# Nanobody substitutions against an actinomycete response regulator

The binder covers a patch of helix and loop on a response regulator transcription factor from Actinomycetes, possibly a single domain of it. The patch mixes exposed hydrophobic side chains with charged ones.

Target: MEVVHLTRTELLVLRELTTGQTLAKVAGTTFTSVNTIKTHVRSIYRKLGVGSRAEAIARARELRLLK

Starting nanobody: QVQLAESGGGLVQAGGSLRLSCAASGRDSGIFPMGWFRQAPGKERDFVAGINEDGSSTYYADSVKGRFTITRDNYKNTLYLQMDSLKPEDTAVYYCKGYGFDEGRRIVEAVWGQGTLVTVSS

A model of the two together, with the target as the first chain:
Amino acid sequence: MEVVHLTRTELLVLRELTTGQTLAKVAGTTFTSVNTIKTHVRSIYRKLGVGSRAEAIARARELRLLK
Amino acid sequence: QVQLAESGGGLVQAGGSLRLSCAASGRDSGIFPMGWFRQAPGKERDFVAGINEDGSSTYYADSVKGRFTITRDNYKNTLYLQMDSLKPEDTAVYYCKGYGFDEGRRIVEAVWGQGTLVTVSS
Repeated sequence: MEVVHLTRTELLVLRELTTGQTLAKVAGTTFTSVNTIKTHVRSIYRKLGVGSRAEAIARARELRLLK
Repeated sequence: QVQLAESGGGLVQAGGSLRLSCAASGRDSGIFPMGWFRQAPGKERDFVAGINEDGSSTYYADSVKGRFTITRDNYKNTLYLQMDSLKPEDTAVYYCKGYGFDEGRRIVEAVWGQGTLVTVSS
């Protein structure tokens, strides 16, 4: 299995995705634009090989990128 | 890893001022965005103010714009909230939110302080 490498910012965004909040609210609490958050989410999904938030969280826990 | 401790809460009359501090300890690496949240009795925890990594961008809830100022001192690892023109509606437990990076596990986790009570009397 190839190693998945998320940046520190992508890990931060991934953690906030677990809160169930909208991307607009995630952008507010991470102090950036919604478009920037969407870019990070797209990159996270690509790196994890998934297409949804639920899949991303499940895959991330499988890989120990979340507690 | 990272632990956050708020201070500076207390009782103040309407129109008064308080300065909250949030000291971060055990910080390993990386500087992350930080923010302040508050929770009034019987309500959910609401966003108050946030600040990016180097302090160059700040964000405020509409209810506090022009009255509250968020700053950070990355040398002291401390987040501040200057609260001016306080109103009874600002009465709440104020929480500091930050993040920690676990180098060994390579994960980022949200960290909250214990909260500090601010009471604004009329």

Numbering runs sequentially along each chain rather than by an antibody scheme. At the outset, the binder's CDR loops and framework cover target Arg8, Leu11, Leu12, Glu16, Thr29, Phe31, Leu65 and Lys67. Every structure and outcome here is computed, with no experimental confirmation. Each variant is made from the incumbent, the best design so far, and compared with it.

## Variant 1

The substitutions are aspartate 28 to threonine, glycine 30 to aspartate and arginine 106 to glycine. Binder Asp28 has no steady contact, Gly30 grazes target Arg8, and Arg106 brushes target His5, Leu6, Leu11 and Leu65. Predicted binding is about flat, so the starting design stays. The variant cannot be placed reliably, and the separate effects are unknown.

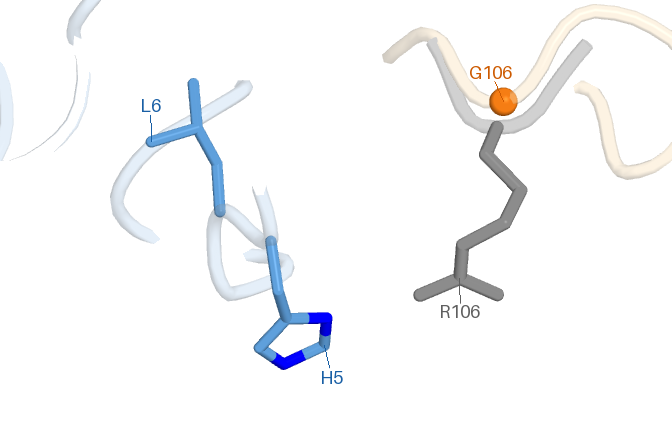
Arginine 106 to glycine near target His5 and Leu6, with the old side chain gray, the new orange and the target blue. Dashes in these pictures mark polar contacts in a single prediction; the text counts only contacts that most of the models share.

## Variant 2

Glycine 35 to arginine replaces a CDR1 residue that just reaches target Phe31. Should it be adopted, the target is expected to be held more weakly. No dependable pose emerges, but a long, charged side chain may crowd the target's ring.

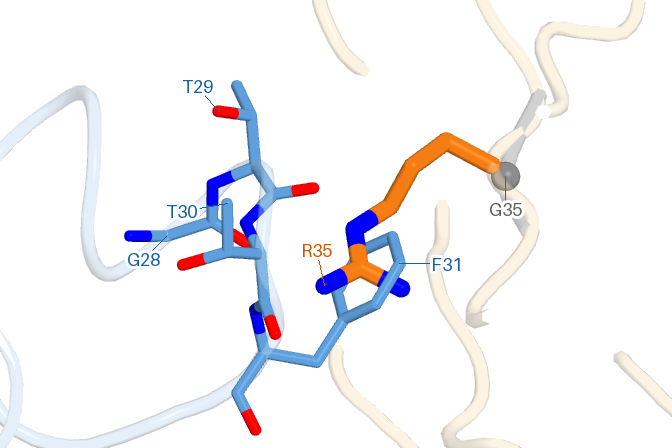
Glycine 35 to arginine, laid onto the incumbent's pose, with target Gly28 to Phe31.

## Variant 3

Alanine 110 to proline alters a CDR3 residue in light contact with target Arg15. The mutant is predicted to bind more avidly and becomes the incumbent. Pro110 packs against Arg15, and its ring may also stiffen the loop. Binder Phe37 gains target Phe31, binder Tyr59 gains target Thr32, and binder Lys97 hydrogen-bonds to the target's Thr29 backbone, while binder Ile107 leaves target Leu65.

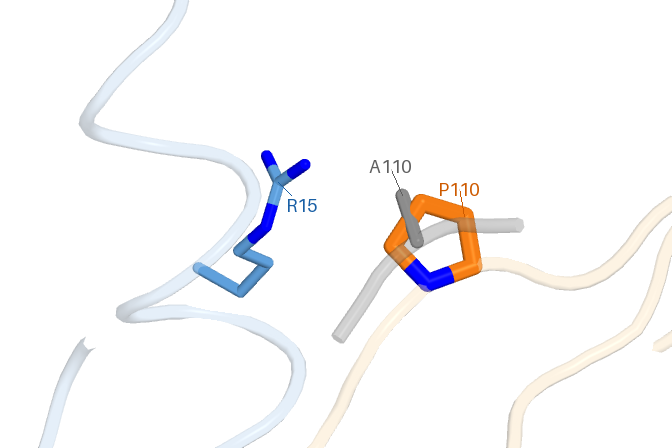
Alanine 110 to proline beside target Arg15.

## Variant 4

Phenylalanine 101 to tyrosine adds a hydroxyl to a CDR3 ring resting on target Arg8 and Leu11. The computed binding is essentially unchanged, and the incumbent stands. Tyr101 keeps Arg8 but loses Leu11. Binder Ile107 regains target Leu65 and binder Tyr59 hydrogen-bonds to the target's Phe31 backbone, perhaps offsetting that loss.

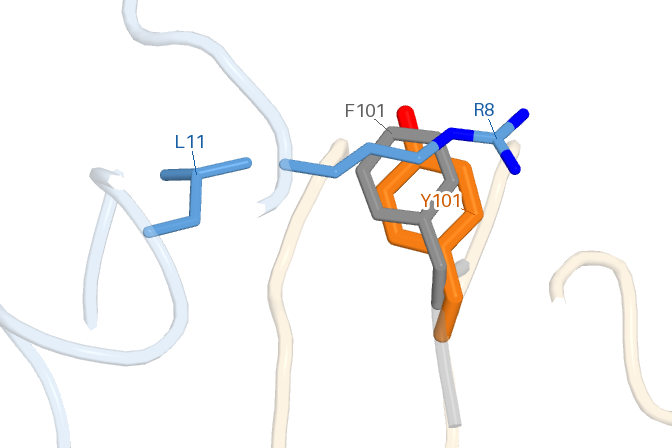
Phenylalanine 101 to tyrosine with target Arg8 and Leu11.

## Variant 5

This variant combines proline 33 to tryptophan, tyrosine 99 to isoleucine and phenylalanine 101 to serine. Binder Pro33 lies on target Leu12 and Phe31, Tyr99 on target Leu12 and Glu16, and Phe101 on target Arg8 and Leu11. Bearing these substitutions, the binder is predicted to bind far less strongly. Its placement is uncertain. Added bulk and lost rings could both disrupt the central packing.

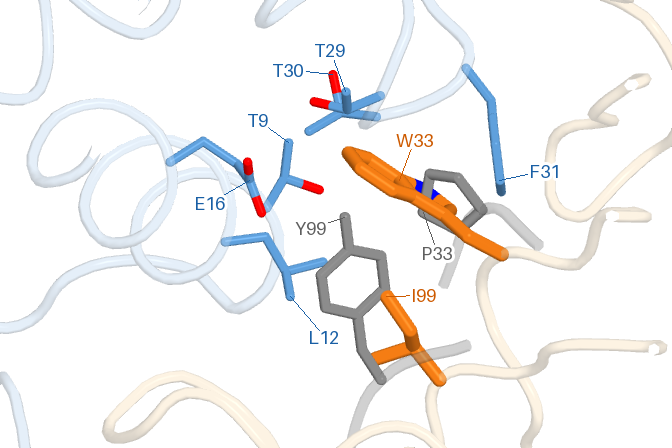
Tyrosine 99 to isoleucine and proline 33 to tryptophan around target Leu12, Glu16 and Phe31.

## Variant 6

Glycine 30 to glutamine adds a side chain where CDR1 skims target Arg8. Modelled binding goes down. With no trustworthy pose, the cause is unclear, especially as the first variant carried aspartate here without a net loss.

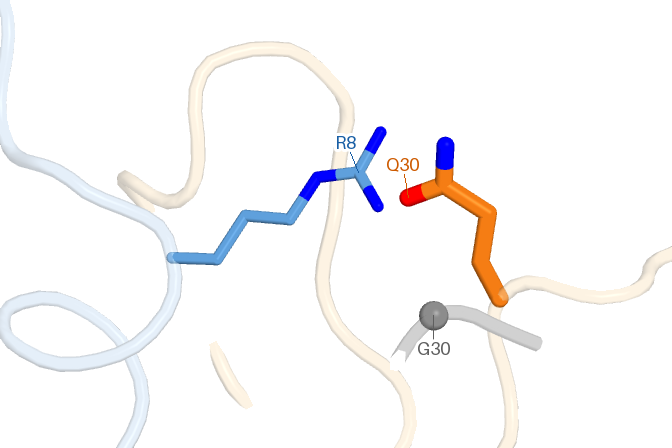
Glycine 30 to glutamine, laid onto the incumbent's pose, near target Arg8.

## Variant 7

Glycine 50 to isoleucine changes a CDR2 residue at the edge of target Phe31. With it, the target is expected to be held much more weakly. The complex is poorly defined, but the branched side chain plausibly fills space that Phe31 needs.

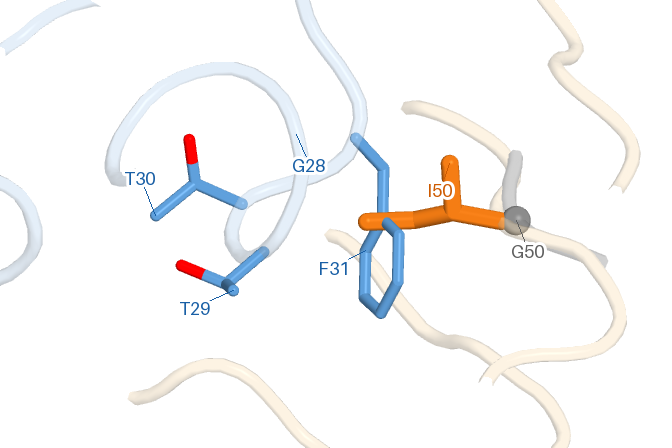
Glycine 50 to isoleucine, laid onto the incumbent's pose, with target Gly28 to Phe31.

## Variant 8

Tyrosine 99 to leucine replaces a CDR3 ring that packs against target Leu12 and Glu16 and hydrogen-bonds to the latter. The mutant is predicted to bind far less avidly, and no clear binding geometry is found. Leucine lacks both ring and hydroxyl, and either could matter.

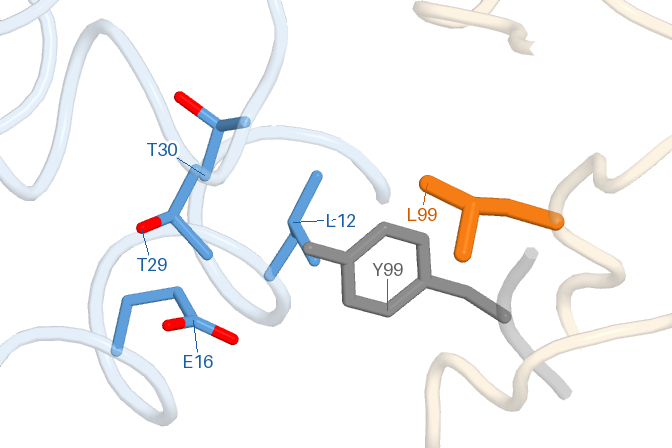
Tyrosine 99 to leucine with target Leu12, Glu16, Thr29 and Thr30.

## Variant 9

Arginine 106 to tyrosine exchanges a CDR3 residue that now hydrogen-bonds to the target's Leu6 backbone and leans on target Leu11. The substitution is predicted to weaken binding. The pose is unresolved, though a stiff ring may be unable to reproduce arginine's flexible reach to the backbone.

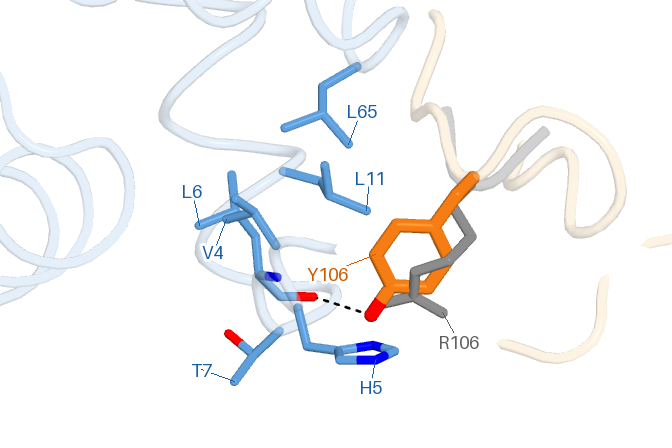
Arginine 106 to tyrosine near target His5, Leu6, Leu11 and Leu65.

## Variant 10

The substitutions are tyrosine 99 to phenylalanine, phenylalanine 101 to tyrosine and glycine 104 to arginine. Binder Tyr99 engages target Leu12 and Glu16, Phe101 covers target Arg8 and Leu11, and Gly104 has no steady partner. Bearing all three, the binder is predicted to bind far more strongly, and it becomes the incumbent.

Phe99 gives up the Glu16 hydrogen bond but packs against target Leu12, Glu16 and Phe31, suggesting that the ring matters more than the hydroxyl. Tyr101 only brushes Leu11, and Arg104 makes no lasting contact. Binder Ile31 settles on target Arg8, while binder Glu103 loses its Arg8 salt bridge and binder Arg106 its bond to target Leu6. Tyr101 alone was neutral, but the gain cannot be assigned to any one substitution.

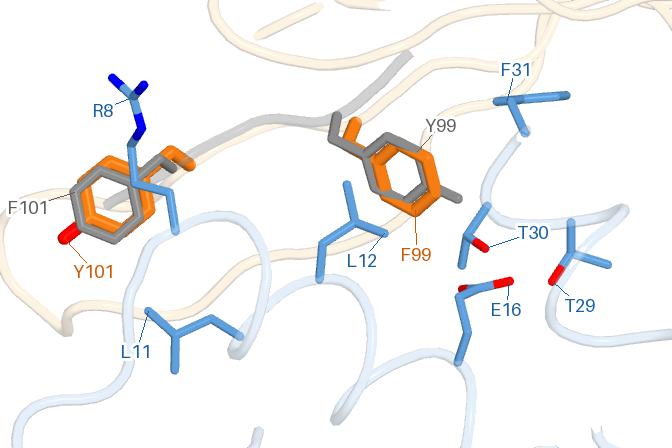
Tyrosine 99 to phenylalanine and phenylalanine 101 to tyrosine among target Arg8, Leu11, Leu12, Glu16 and Phe31.

## Variant 11

Glycine 35 to valine comes with isoleucine 51 to glutamate and arginine 105 to glutamate. Binder Gly35 and Ile51 graze target Phe31, and Arg105 grazes target Arg64 and Lys67. Predicted binding falls sharply, with no reliable pose. Bulk or charge near Phe31 may outweigh any attraction between Glu105 and the basic target residues, though the effects are inseparable.

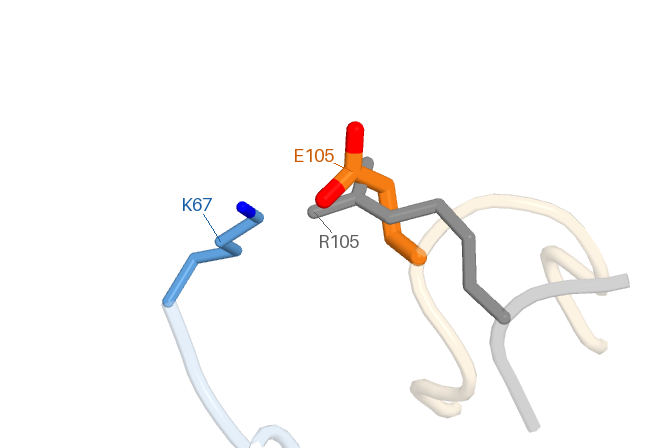
Arginine 105 to glutamate near target Lys67.

## Variant 12

Isoleucine 107 to tryptophan enlarges a CDR3 residue lying on target Leu65, Leu66 and Lys67. Should it be adopted, the target is expected to be held more tightly, so this is the new incumbent. Trp107 keeps those contacts and adds target Arg64. The broad indole probably covers more of this terminal loop, even though binder Arg106 now sits near the like charge of Arg64.

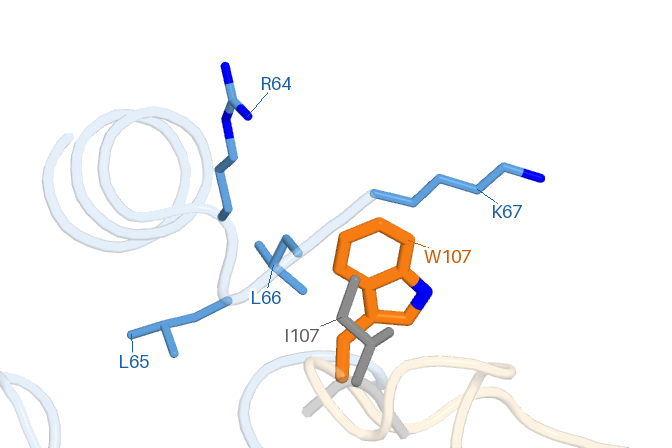
Isoleucine 107 to tryptophan against target Arg64 to Lys67.

## Variant 13

Arginine 106 to glycine, now alone, removes a side chain that packs against target Arg64, while the residue hydrogen-bonds to the target's Leu63 backbone. The mutant is predicted to bind far less avidly. Gly106 merely skims target Leu11, binder Trp107 loses target Arg64, and binder Ile31 loses its packing on target Arg8. Arg106's contacts seem to outweigh the charge repulsion. In the first variant it had only glancing contacts to lose.

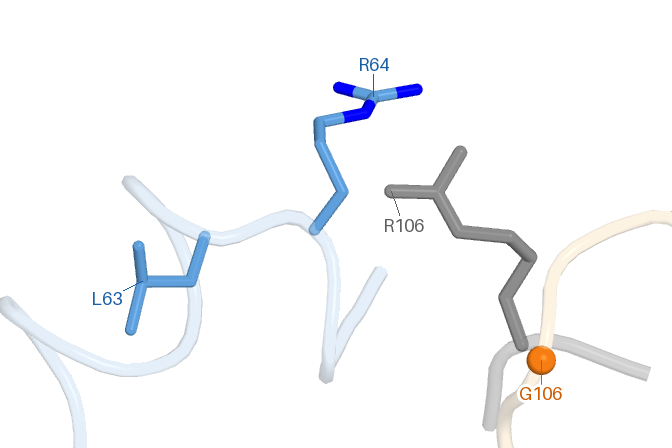
Arginine 106 to glycine with target Leu63 and Arg64.

## Variant 14

Asparagine 52 to serine shortens a CDR2 residue with no steady target contact. The substitution is predicted to weaken binding greatly. Ser52 has no steady partner either, yet binder Arg106 and Trp107 draw away from target Arg64. Local contacts do not explain this, and an effect on loop shape is only a possibility.

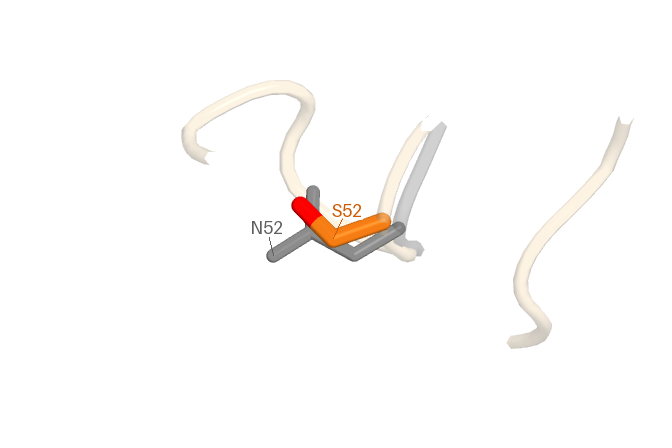
Asparagine 52 to serine, with no target residue close enough to draw.

## Variant 15

Isoleucine 31 to serine changes a CDR1 residue that packs against target Arg8 and hydrogen-bonds to it through the binder's backbone. Bearing serine, the binder is predicted to bind far less strongly. Ser31 hardly reaches Arg8, and binder Arg106 moves off target Arg64. Binder Asp28 gains a salt bridge to Arg8, which apparently cannot replace the lost packing and hydrogen bond.

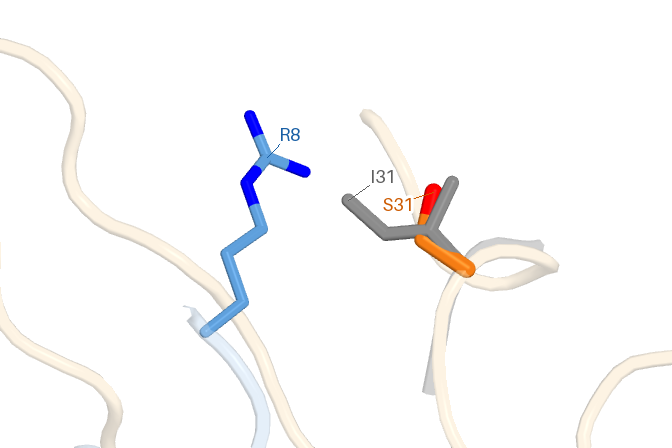
Isoleucine 31 to serine beside target Arg8.

## Variant 16

Isoleucine 31 to proline replaces the same contact with target Arg8. Modelled binding drops steeply, and the binder finds no settled position. Proline, like serine, lacks isoleucine's reach, and it may also distort the backbone that bonds to Arg8.

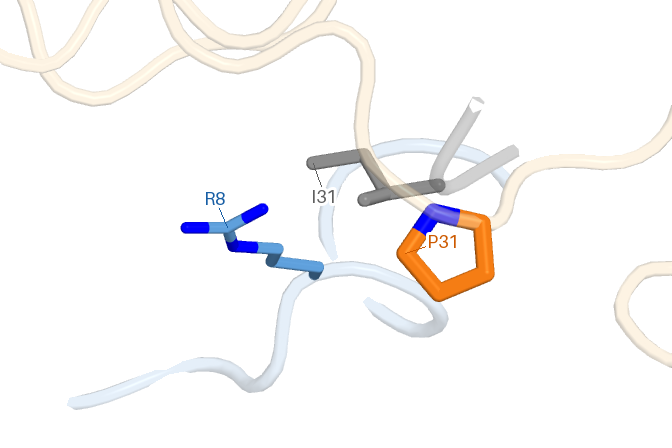
Isoleucine 31 to proline beside target Arg8.

## What this target wants

Variant 12 is the best design, carrying Phe99, Tyr101, Arg104, Trp107 and Pro110. It is predicted to bind far better than the start, with moderate confidence in the interface.

Final nanobody: QVQLAESGGGLVQAGGSLRLSCAASGRDSGIFPMGWFRQAPGKERDFVAGINEDGSSTYYADSVKGRFTITRDNYKNTLYLQMDSLKPEDTAVYYCKGFGYDERRRWVEPVWGQGTLVTVSS

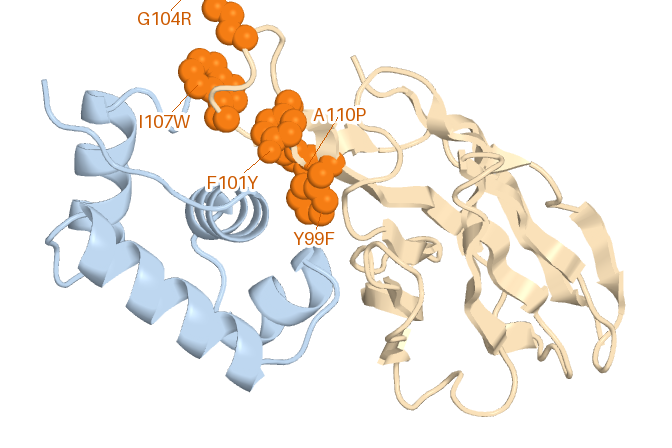
The final complex, with the target pale blue, the binder pale orange and the side chains that differ from the start as orange spheres.

The predictions favor a hydrophobic center: binder Phe32, Pro33, Phe99 and Val108 cover target Leu12, while binder Phe37, Phe47 and Tyr59 help enclose target Phe31. Binder Lys97 and Glu109 form salt bridges with target Glu16 and Arg15, respectively. Binder position 99 appears to need an aromatic ring, and position 101 accepts phenylalanine or tyrosine. At the edges, the models favor binder Ile31 on target Arg8, binder Pro110 on target Arg15, and binder Arg106 and Trp107 along the target's terminal loop.

They disfavor bulk at binder Gly35 and Gly50 near target Phe31, glutamine at binder position 30, serine or proline at 31, leucine at 99, and replacing Arg106 once it is engaged. Binder Asn52 is also best kept, despite having no steady contact.